Mutating a minibinder against a plant leucine-rich repeat protein

The target was a leucine-rich repeat-containing N-terminal plant-type domain-containing protein from Kingdonia uniflora.

Target sequence: MVYLPFFILLCTGTAATFGNMSDRLALIAFKEKITPDPLGVMSSWNDSVHFCNWTGATCSDVHRERIMFLELQSLKLVSSISPSIGNLTFLIGINLESNGFSGEIPQEFGRLLRLQHLNLSDNSLDVGGGNRFTGSIPVSFSNASGLQKLDLSSNNFTGLLPVELGTLRGLYILNLEYNQLGSGSEEANDLNVISFGQLC

Starting minibinder: SSLEEFAEKLKEELESIDPNAKVDVKVEYEDDSDDGKSKVAILSIFVKAPPDVFQEIIALIVQRLAKLNLPNLRIRIRIEDI

Folding the sequences together gives this model.
């Protein structure tokens, strides 16, 4: 009963797999939210391909096999954004532009301390179905203190702008165009009570 | 006093932050698509400035918008490097 090769293989495989296993599991959880995928892009995300070679995924050369970029722009993906995104702690850039992502931005984005570039433009993101007092743009973005470029344009965000966005010291592009941001949100049937002459 | 006056004052305040800043604050109105009886105001804020003043620009914009008590207002913000 001496099978050291099996034990060594498990340790070697477990060490290499465990070093990037949380990223792989987070990406699998992200993929599971996507339905439909009409271009078949996520089909490359399978066990026969290492996740560093999955379409849209780019790994770090410095932080051995940790994902640095997730770039899935303009792929007709329909999904919510999985909270598992917050486990991809080596992410520097995320681009999900021009898809059918819907629902709220997970607060777990605030765990991405290395995140510099976030582009979620041209999707269907909004306040979500939860508490209206939480707003549409998560306050937890202020925890992602490395943010340099934030593009949330062309979505369905409503509510108040979080004052905490002003604390992002590295930010040099902020695009919130083409949303429904304002002093408040209203149901469509109640929009008849608006007066534009009552400012100041 | 009107949204246009708010926009002019905001533009002046933003310009005062940095002499190299280029600021455009515009007000537009669209008909509400659901009933056609009301208007949606659109306040568009465009700022090109050196990044070292972005924190002050963002803070001012957020502070002034928080005092704006208008339902059915849409906000467009774009802030970028010169």
């Amino acid at each position: 009963m001496v099978y050291l090769p099996f034990f060594i293989l498990l340790c070697t495989g477990t060490a290499a797999t465990f070093g990037n296993m949380s990223d792989r599991l987070a990406l699998i959880a992200f993929k599971e939210k996507i339905t439909p995928d009409p271009l078949g892009v996520m089909s490359s995300w399978n066990d026969s391909v290492h996740f560093c070679n999955w379409t849209g995924a780019t790994c770090s050369d410095v932080h051995r096999e940790r994902i640095m970029f997730l770039e899935l722009q303009s792929l007709k993906l329909v999904s919510s954004i999985s909270p598992s995104i917050g486990n991809l702690t080596f992410l520097i850039g995320i681009n999900l532009e021009s898809n059918g992502f819907s629902g709220e931005i997970p607060q777990e984005f605030g765990r991405l301390l290395r995140l510099q570039h976030l582009n979620l433009s041209d999707n269907s993101l909004d306040v979500g179905g939860g508490n209206r007092f939480t707003g549409s743009i998560p306050v937890s973005f202020s925890n992602a203190s490395g943010l340099q470029k934030l593009d949330l344009s062309s979505n369905n965000f409503t509510g108040l702008l979080p004052v905490e966005l002003g604390t992002l010291r590295g930010l040099y592009i902020l695009n919130l165009e083409y949303n429904q941001l304002g002093s408040g949100s209203e149901e469509a049937n109640d929009l008849n009570v608006i007066s534009f002459g009552q400012l100041c | 006093s009107s949204l246009e006056e708010f926009a002019e004052k905001l533009k002046e305040e933003l310009e005062s932050i940095d002499p190299n800043a280029k600021v455009d604050v515009k007000v537009e109105y669209e008909d509400d698509s659901d009933d056609g009886k009301s208007k949606v105001a659109i306040l568009s804020i465009f700022v090109k400035a050196p990044p070292d003043v972005f924190q002050e620009i963002i803070a001012l914009i957020v502070q002034r918008l928080a005092k704006l008590n208008l339902p059915n207002l849409r906000i467009r913000i774009r802030i970028e490097d010169i």

Every structure and every change in binding described here was predicted by computer, and none was confirmed by measurement.

The first design was S2V/F46L/I75Q/I77G. On the binder's third strand, Ile75 and Ile77 lay against the target's Leu181 and Leu176, respectively, and paired with them through backbone hydrogen bonds. Binder Phe46, on the second strand, touched target Glu177, while Ser2 in the first helix had no steady contact. The model said the combination greatly weakened the interface, and it could not place the binder with confidence. Trading two isoleucines for a polar glutamine and a flexible glycine probably stripped away nonpolar contact and loosened the strand, though no single mutation could be blamed. The starting design remained the incumbent, the best so far.

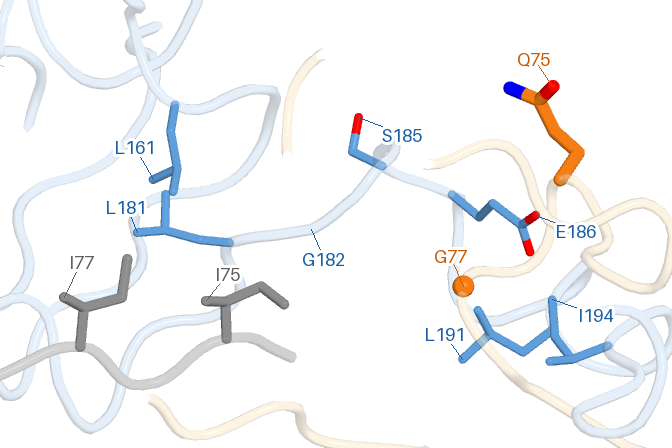
I77G and I75Q overlaid on the earlier pose near target Leu161, Leu181 and Gly182, with old side chains in gray, new ones in orange and target residues in blue. Each close-up shows one of several predicted models, with close polar atoms joined by dashes; the description keeps to bonds found in a majority of the models.

Next came A41K/L68M/N72W/R76Y. Of these binder residues, only Arg76 on the third strand had steady contacts, with target Glu177 and Tyr178. Ala41 sat on the second strand, and Leu68 and Asn72 in a loop. Introduced together, the mutations were predicted to impair binding severely, leaving no reliable pose. Losing a positive charge beside Glu177 may have mattered, but the other changes could also have disturbed the binder's fold. All were dropped.

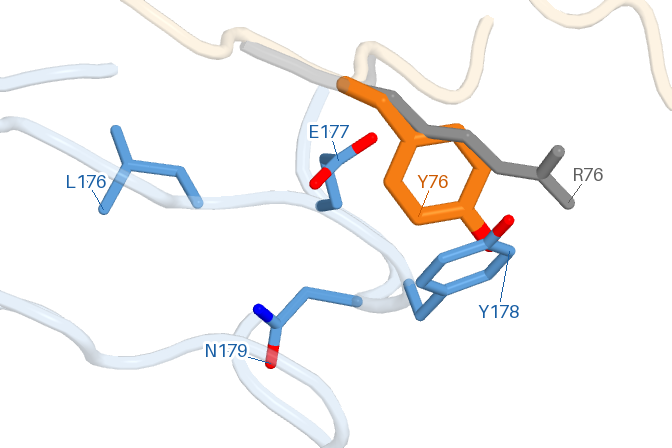
R76Y overlaid on the earlier pose near target Leu176, Glu177 and Tyr178.

I79V shortened a third-strand residue of the binder that met target Leu174 with both its side chain and a backbone hydrogen bond. Checked in silico, it looked like a wash. Val79 kept the hydrogen bond but lost the side-chain contact, and the pose shifted, bringing binder Gln55 against target Thr167 and binder Ile75 against Gly182. Valine is branched and favors strands much as isoleucine does, which may explain why it was tolerated. The incumbent kept Ile79.

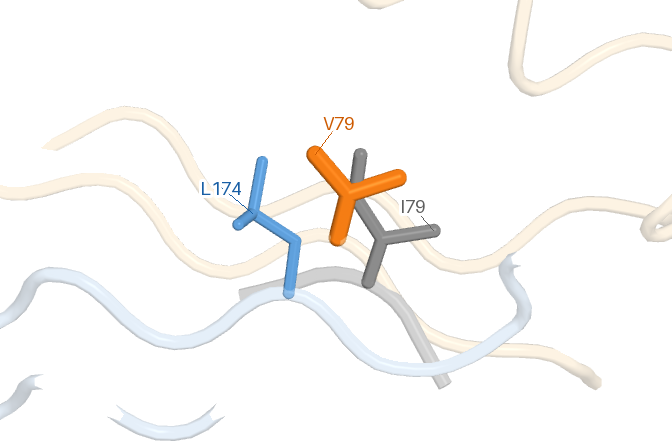
I79V beside target Leu174.

L65R changed a leucine in the binder's second helix that rested against target Leu161. Applied to this binder, it was predicted to be highly detrimental, and no dependable placement emerged. The likely problem was a charged group entering a contact between two leucines, where it would give up water with little in return. Leu65 stayed.

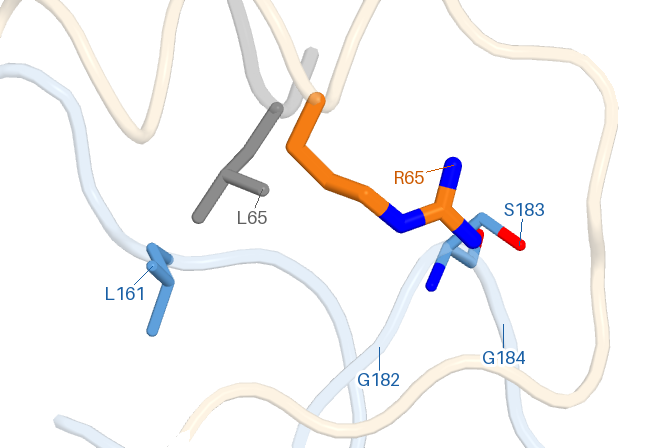
L65R overlaid on the earlier pose near target Leu161, Gly182 and Ser183.

Q55K/V62I/L73Y/I75F spanned the binder's second helix, loop and third strand. In the helix, Gln55 touched target Gly166 and Val62 touched Val163. Leu73 in the loop only grazed Leu181 and Gly182, while Ile75 was paired with Leu181. The predicted verdict on this set was favorable, and it became the incumbent.

The pose shifted. Binder Phe75 kept the backbone bond to target Leu181 and spread across Leu160, Leu161, Leu181 and Gly182. Tyr73 lay against target Ser183 and formed a backbone hydrogen bond with it. Ile62 reached Leu161 as well as Val163, whereas Lys55 merely brushed Gly166, Thr167 and Arg169. Larger hydrophobic side chains plausibly covered the leucine-rich patch better, but the gain belonged to the group, since none of these mutations was tried alone.

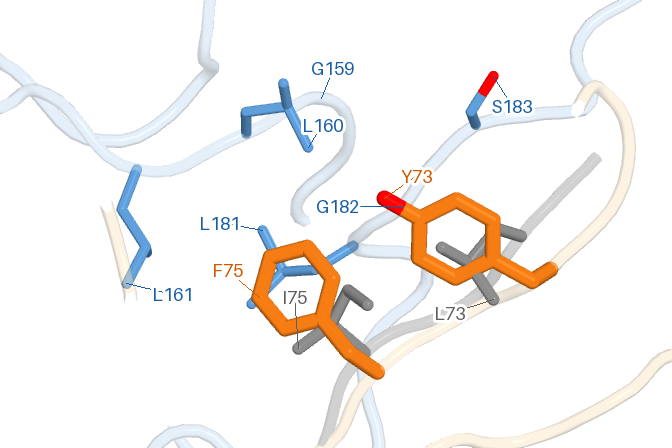
I75F and L73Y with target Leu160, Leu161, Leu181, Gly182 and Ser183.

F54T/I58H/Y73N/R76M followed. In the binder's second helix, Phe54 contacted target Leu171 and Tyr172, and Ile58 contacted Leu165, Gly166 and Leu174. Binder Tyr73 met Ser183, and Arg76 met Glu177 and Tyr178. Introducing the set gave a steep decline in predicted binding, with no trustworthy pose. Polar replacements at 54 and 58 would suit that largely nonpolar surface poorly, although their effects could not be separated from the rest. The incumbent stood.

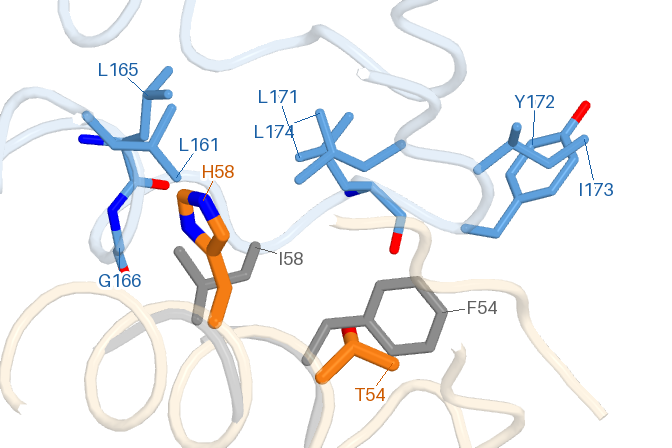
I58H and F54T overlaid on the earlier pose near target Leu165, Leu171, Tyr172 and Leu174.

P51E replaced a proline early in the binder's second helix that leaned on target Tyr172. The model said it sharply weakened the interface, and the binder's position became uncertain. Proline offers a compact, rigid ring that sits well against aromatic side chains, and a flexible, charged glutamate was probably a poor substitute. Pro51 was retained.

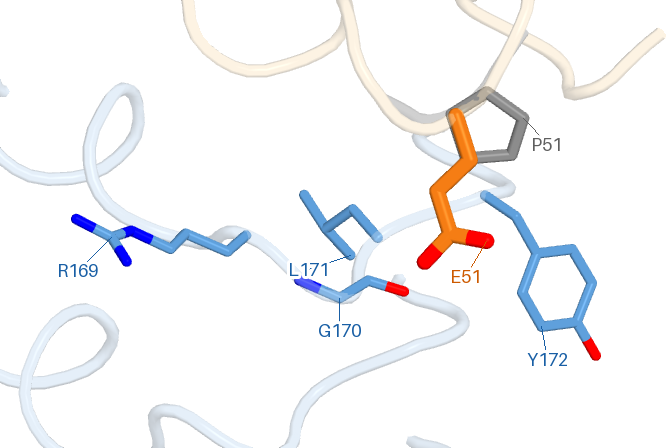
P51E overlaid on the earlier pose near target Arg169, Leu171 and Tyr172.

I77M returned to the binder's third strand, where Ile77 now touched target Leu161 and Leu176 and had a backbone bond to the latter. When introduced into this binder, it had essentially no effect on predicted binding. Met77 preserved all of those contacts, suggesting that another sizable nonpolar side chain could do the same job. With nothing gained, the incumbent was unchanged.

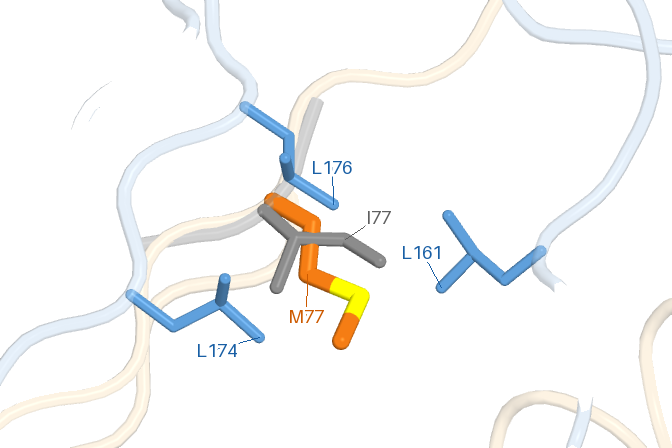
I77M with target Leu161, Leu174 and Leu176.

I77T altered the same binder isoleucine, lying between target Leu161 and Leu176. In silico, it looked like a major downgrade, and the model found no convincing pose. Threonine shares isoleucine's branching but is smaller and carries a hydroxyl. Since unbranched methionine had been tolerated, the site seemed to need nonpolar bulk more than a particular shape. Ile77 stayed.

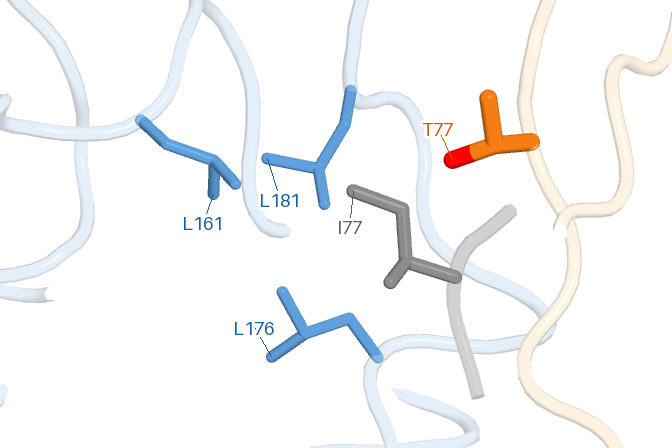
I77T overlaid on the earlier pose near target Leu161, Leu176 and Leu181.

I79K put a lysine in place of the binder isoleucine that touched and hydrogen-bonded to target Leu174. It was predicted to be very detrimental to binding, and the complex could not be modelled confidently. Valine had shown that a little side-chain contact could be spared here, so the trouble more likely came from placing a long, charged side chain against a leucine. The mutation was discarded.

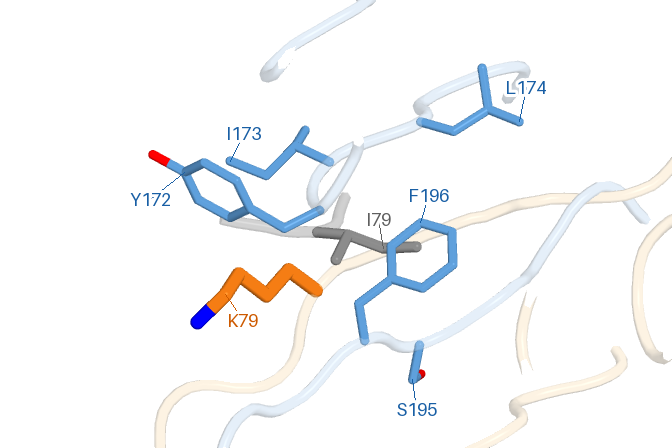
I79K near target Tyr172, Ile173 and Leu174.

A59P changed an alanine in the binder's second helix that made only glancing contact with target Gly166. The computed effect on binding was favorable, and this design became the incumbent. Pro59 sat against Gly166, while binder Phe54 lost its contact with target Leu171. Proline usually disrupts the interior of a helix, so this was no general recipe. Here its ring may have filled the space left by a glycine, which has no side chain.

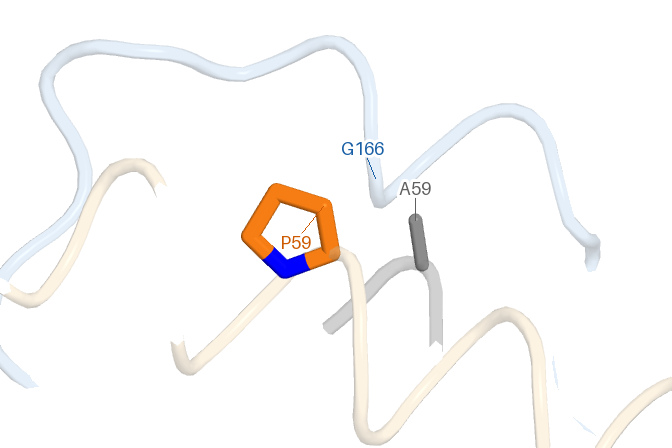
A59P beside target Gly166.

L70S altered a binder loop residue whose backbone was hydrogen-bonded to target Ser183. Introducing it brought no real shift in predicted binding. Ser70 lost the bond and only skimmed Ser183. Elsewhere, binder Pro51 regained contact with target Tyr172, and binder Asp81 formed a backbone bond with the same tyrosine. The losses and gains may have cancelled out, and the incumbent kept Leu70.

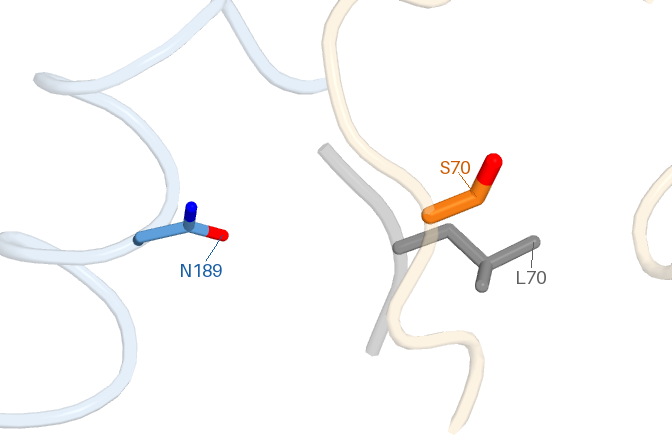
L70S with target Asn189.

I58T/I62M/F75D/R76S changed both the second helix and the third strand. Binder Ile58 touched target Leu171, and Ile62 touched Val163, Leu165 and Gly166. Phe75 covered Leu160, Leu161, Leu181 and Gly182, and Arg76 lay against Glu177. The model said the set weakened the interface drastically, with no credible pose remaining. An aspartate among the target's leucines was an obvious suspect, but Thr58 also reduced nonpolar contact and Ser76 removed a charge near Glu177. The cause stayed unresolved, and none was carried forward.

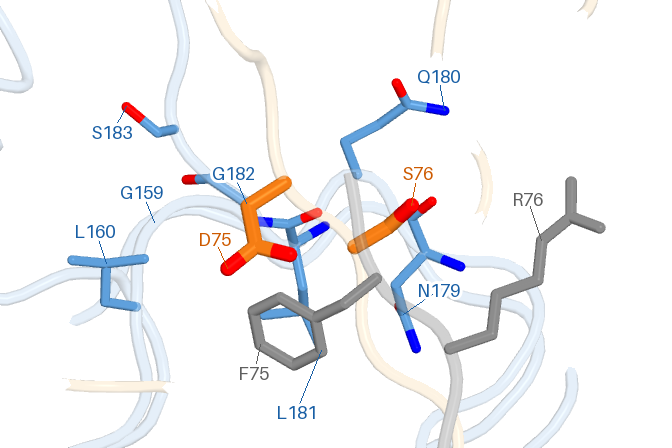
F75D and R76S overlaid on the earlier pose near target Leu160, Gln180, Leu181 and Gly182.

I79W placed a tryptophan at the binder strand position paired with target Leu174. In this binder, it was predicted to impair binding heavily. Yet Trp79 kept the backbone bond and touched both Ile173 and Leu174. Binder Pro51 gained contact with target Tyr172, while Phe75 lost Leu160. These contacts did not readily explain so large a drop. Taken with the valine and lysine results, it suggested a site suited to modest aliphatic side chains, and Ile79 remained.

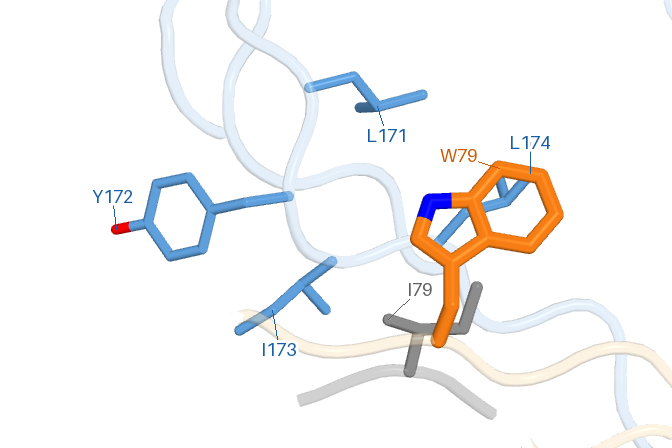
I79W with target Leu171, Tyr172, Ile173 and Leu174.

F54L replaced a phenylalanine in the binder's second helix that now touched only target Tyr172. Checked in silico, it looked like a large upgrade, and it became the incumbent. Leu54 held on to Tyr172, and its neighbors gained contacts: binder Pro51 met the same tyrosine, and Lys55 met Gly170 and Tyr172. A smaller but still hydrophobic side chain may have let this end of the helix settle more snugly against the target.

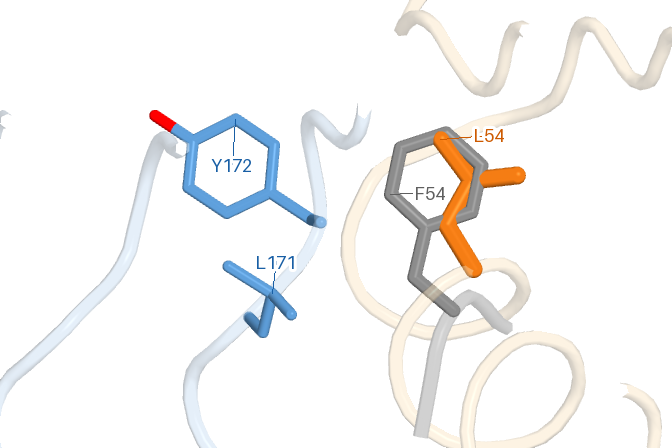
F54L with target Leu171 and Tyr172.

N72H changed a binder loop asparagine that shared a backbone hydrogen bond with target Ser183. It was predicted to be neutral for binding. His72 lost the bond and only brushed Ser183, suggesting that this particular link was dispensable. The incumbent kept Asn72.

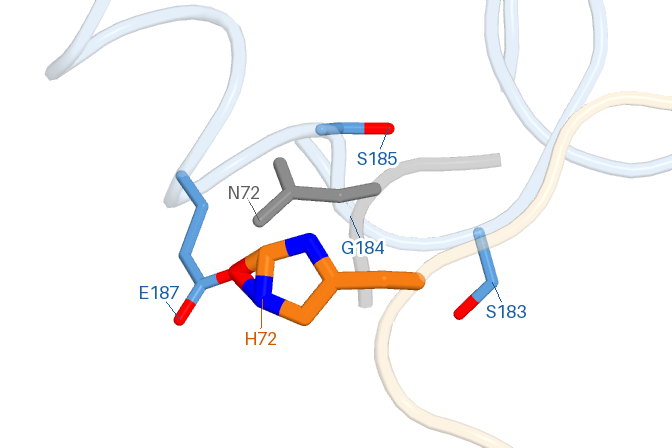
N72H near target Ser183, Gly184, Ser185 and Glu187.

The best design overall was therefore the one made with F54L, carrying F54L/Q55K/A59P/V62I/L73Y/I75F relative to the start. It was predicted to bind far better than the starting design, and its interface was modelled with confidence.

Final minibinder: SSLEEFAEKLKEELESIDPNAKVDVKVEYEDDSDDGKSKVAILSIFVKAPPDVLKEIIPLIIQRLAKLNLPNYRFRIRIEDI

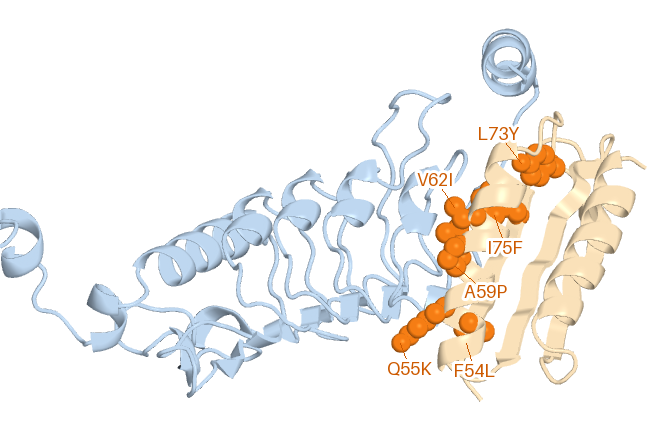
The final complex, with the target in pale blue, the binder in pale orange and side chains that differ from the start as orange spheres.

For this target, the predictions favor a binder strand that pairs backbone to backbone with target Leu174, Leu176 and Leu181 and presents nonpolar side chains to them. Binder position 79 suits isoleucine or valine, and 77 suits isoleucine or methionine. Phenylalanine at 75 covers target Leu160, Leu161 and Leu181, although it was only tested alongside other mutations. Binder Arg78 keeps a salt bridge to target Glu177, and the loop around Tyr73 hydrogen-bonds to Ser183, where the bonds from 70 and 72 each appear expendable.

Alongside the strand, the predictions favor a helix with a compact, mostly hydrophobic face. That means proline at 51 and leucine at 54 against target Tyr172, proline at 59 against Gly166, and aliphatic residues at 58, 62 and 65, with 58 and 62 covering the target's surface from Val163 to Leu174. The clearest things to avoid are glutamate at 51, arginine at 65, threonine at 77, and lysine or tryptophan at 79. Polar replacements at 54, 58 and 75, and the loss of Arg76, also call for caution, though they were seen only in combinations that were predicted to bind much worse.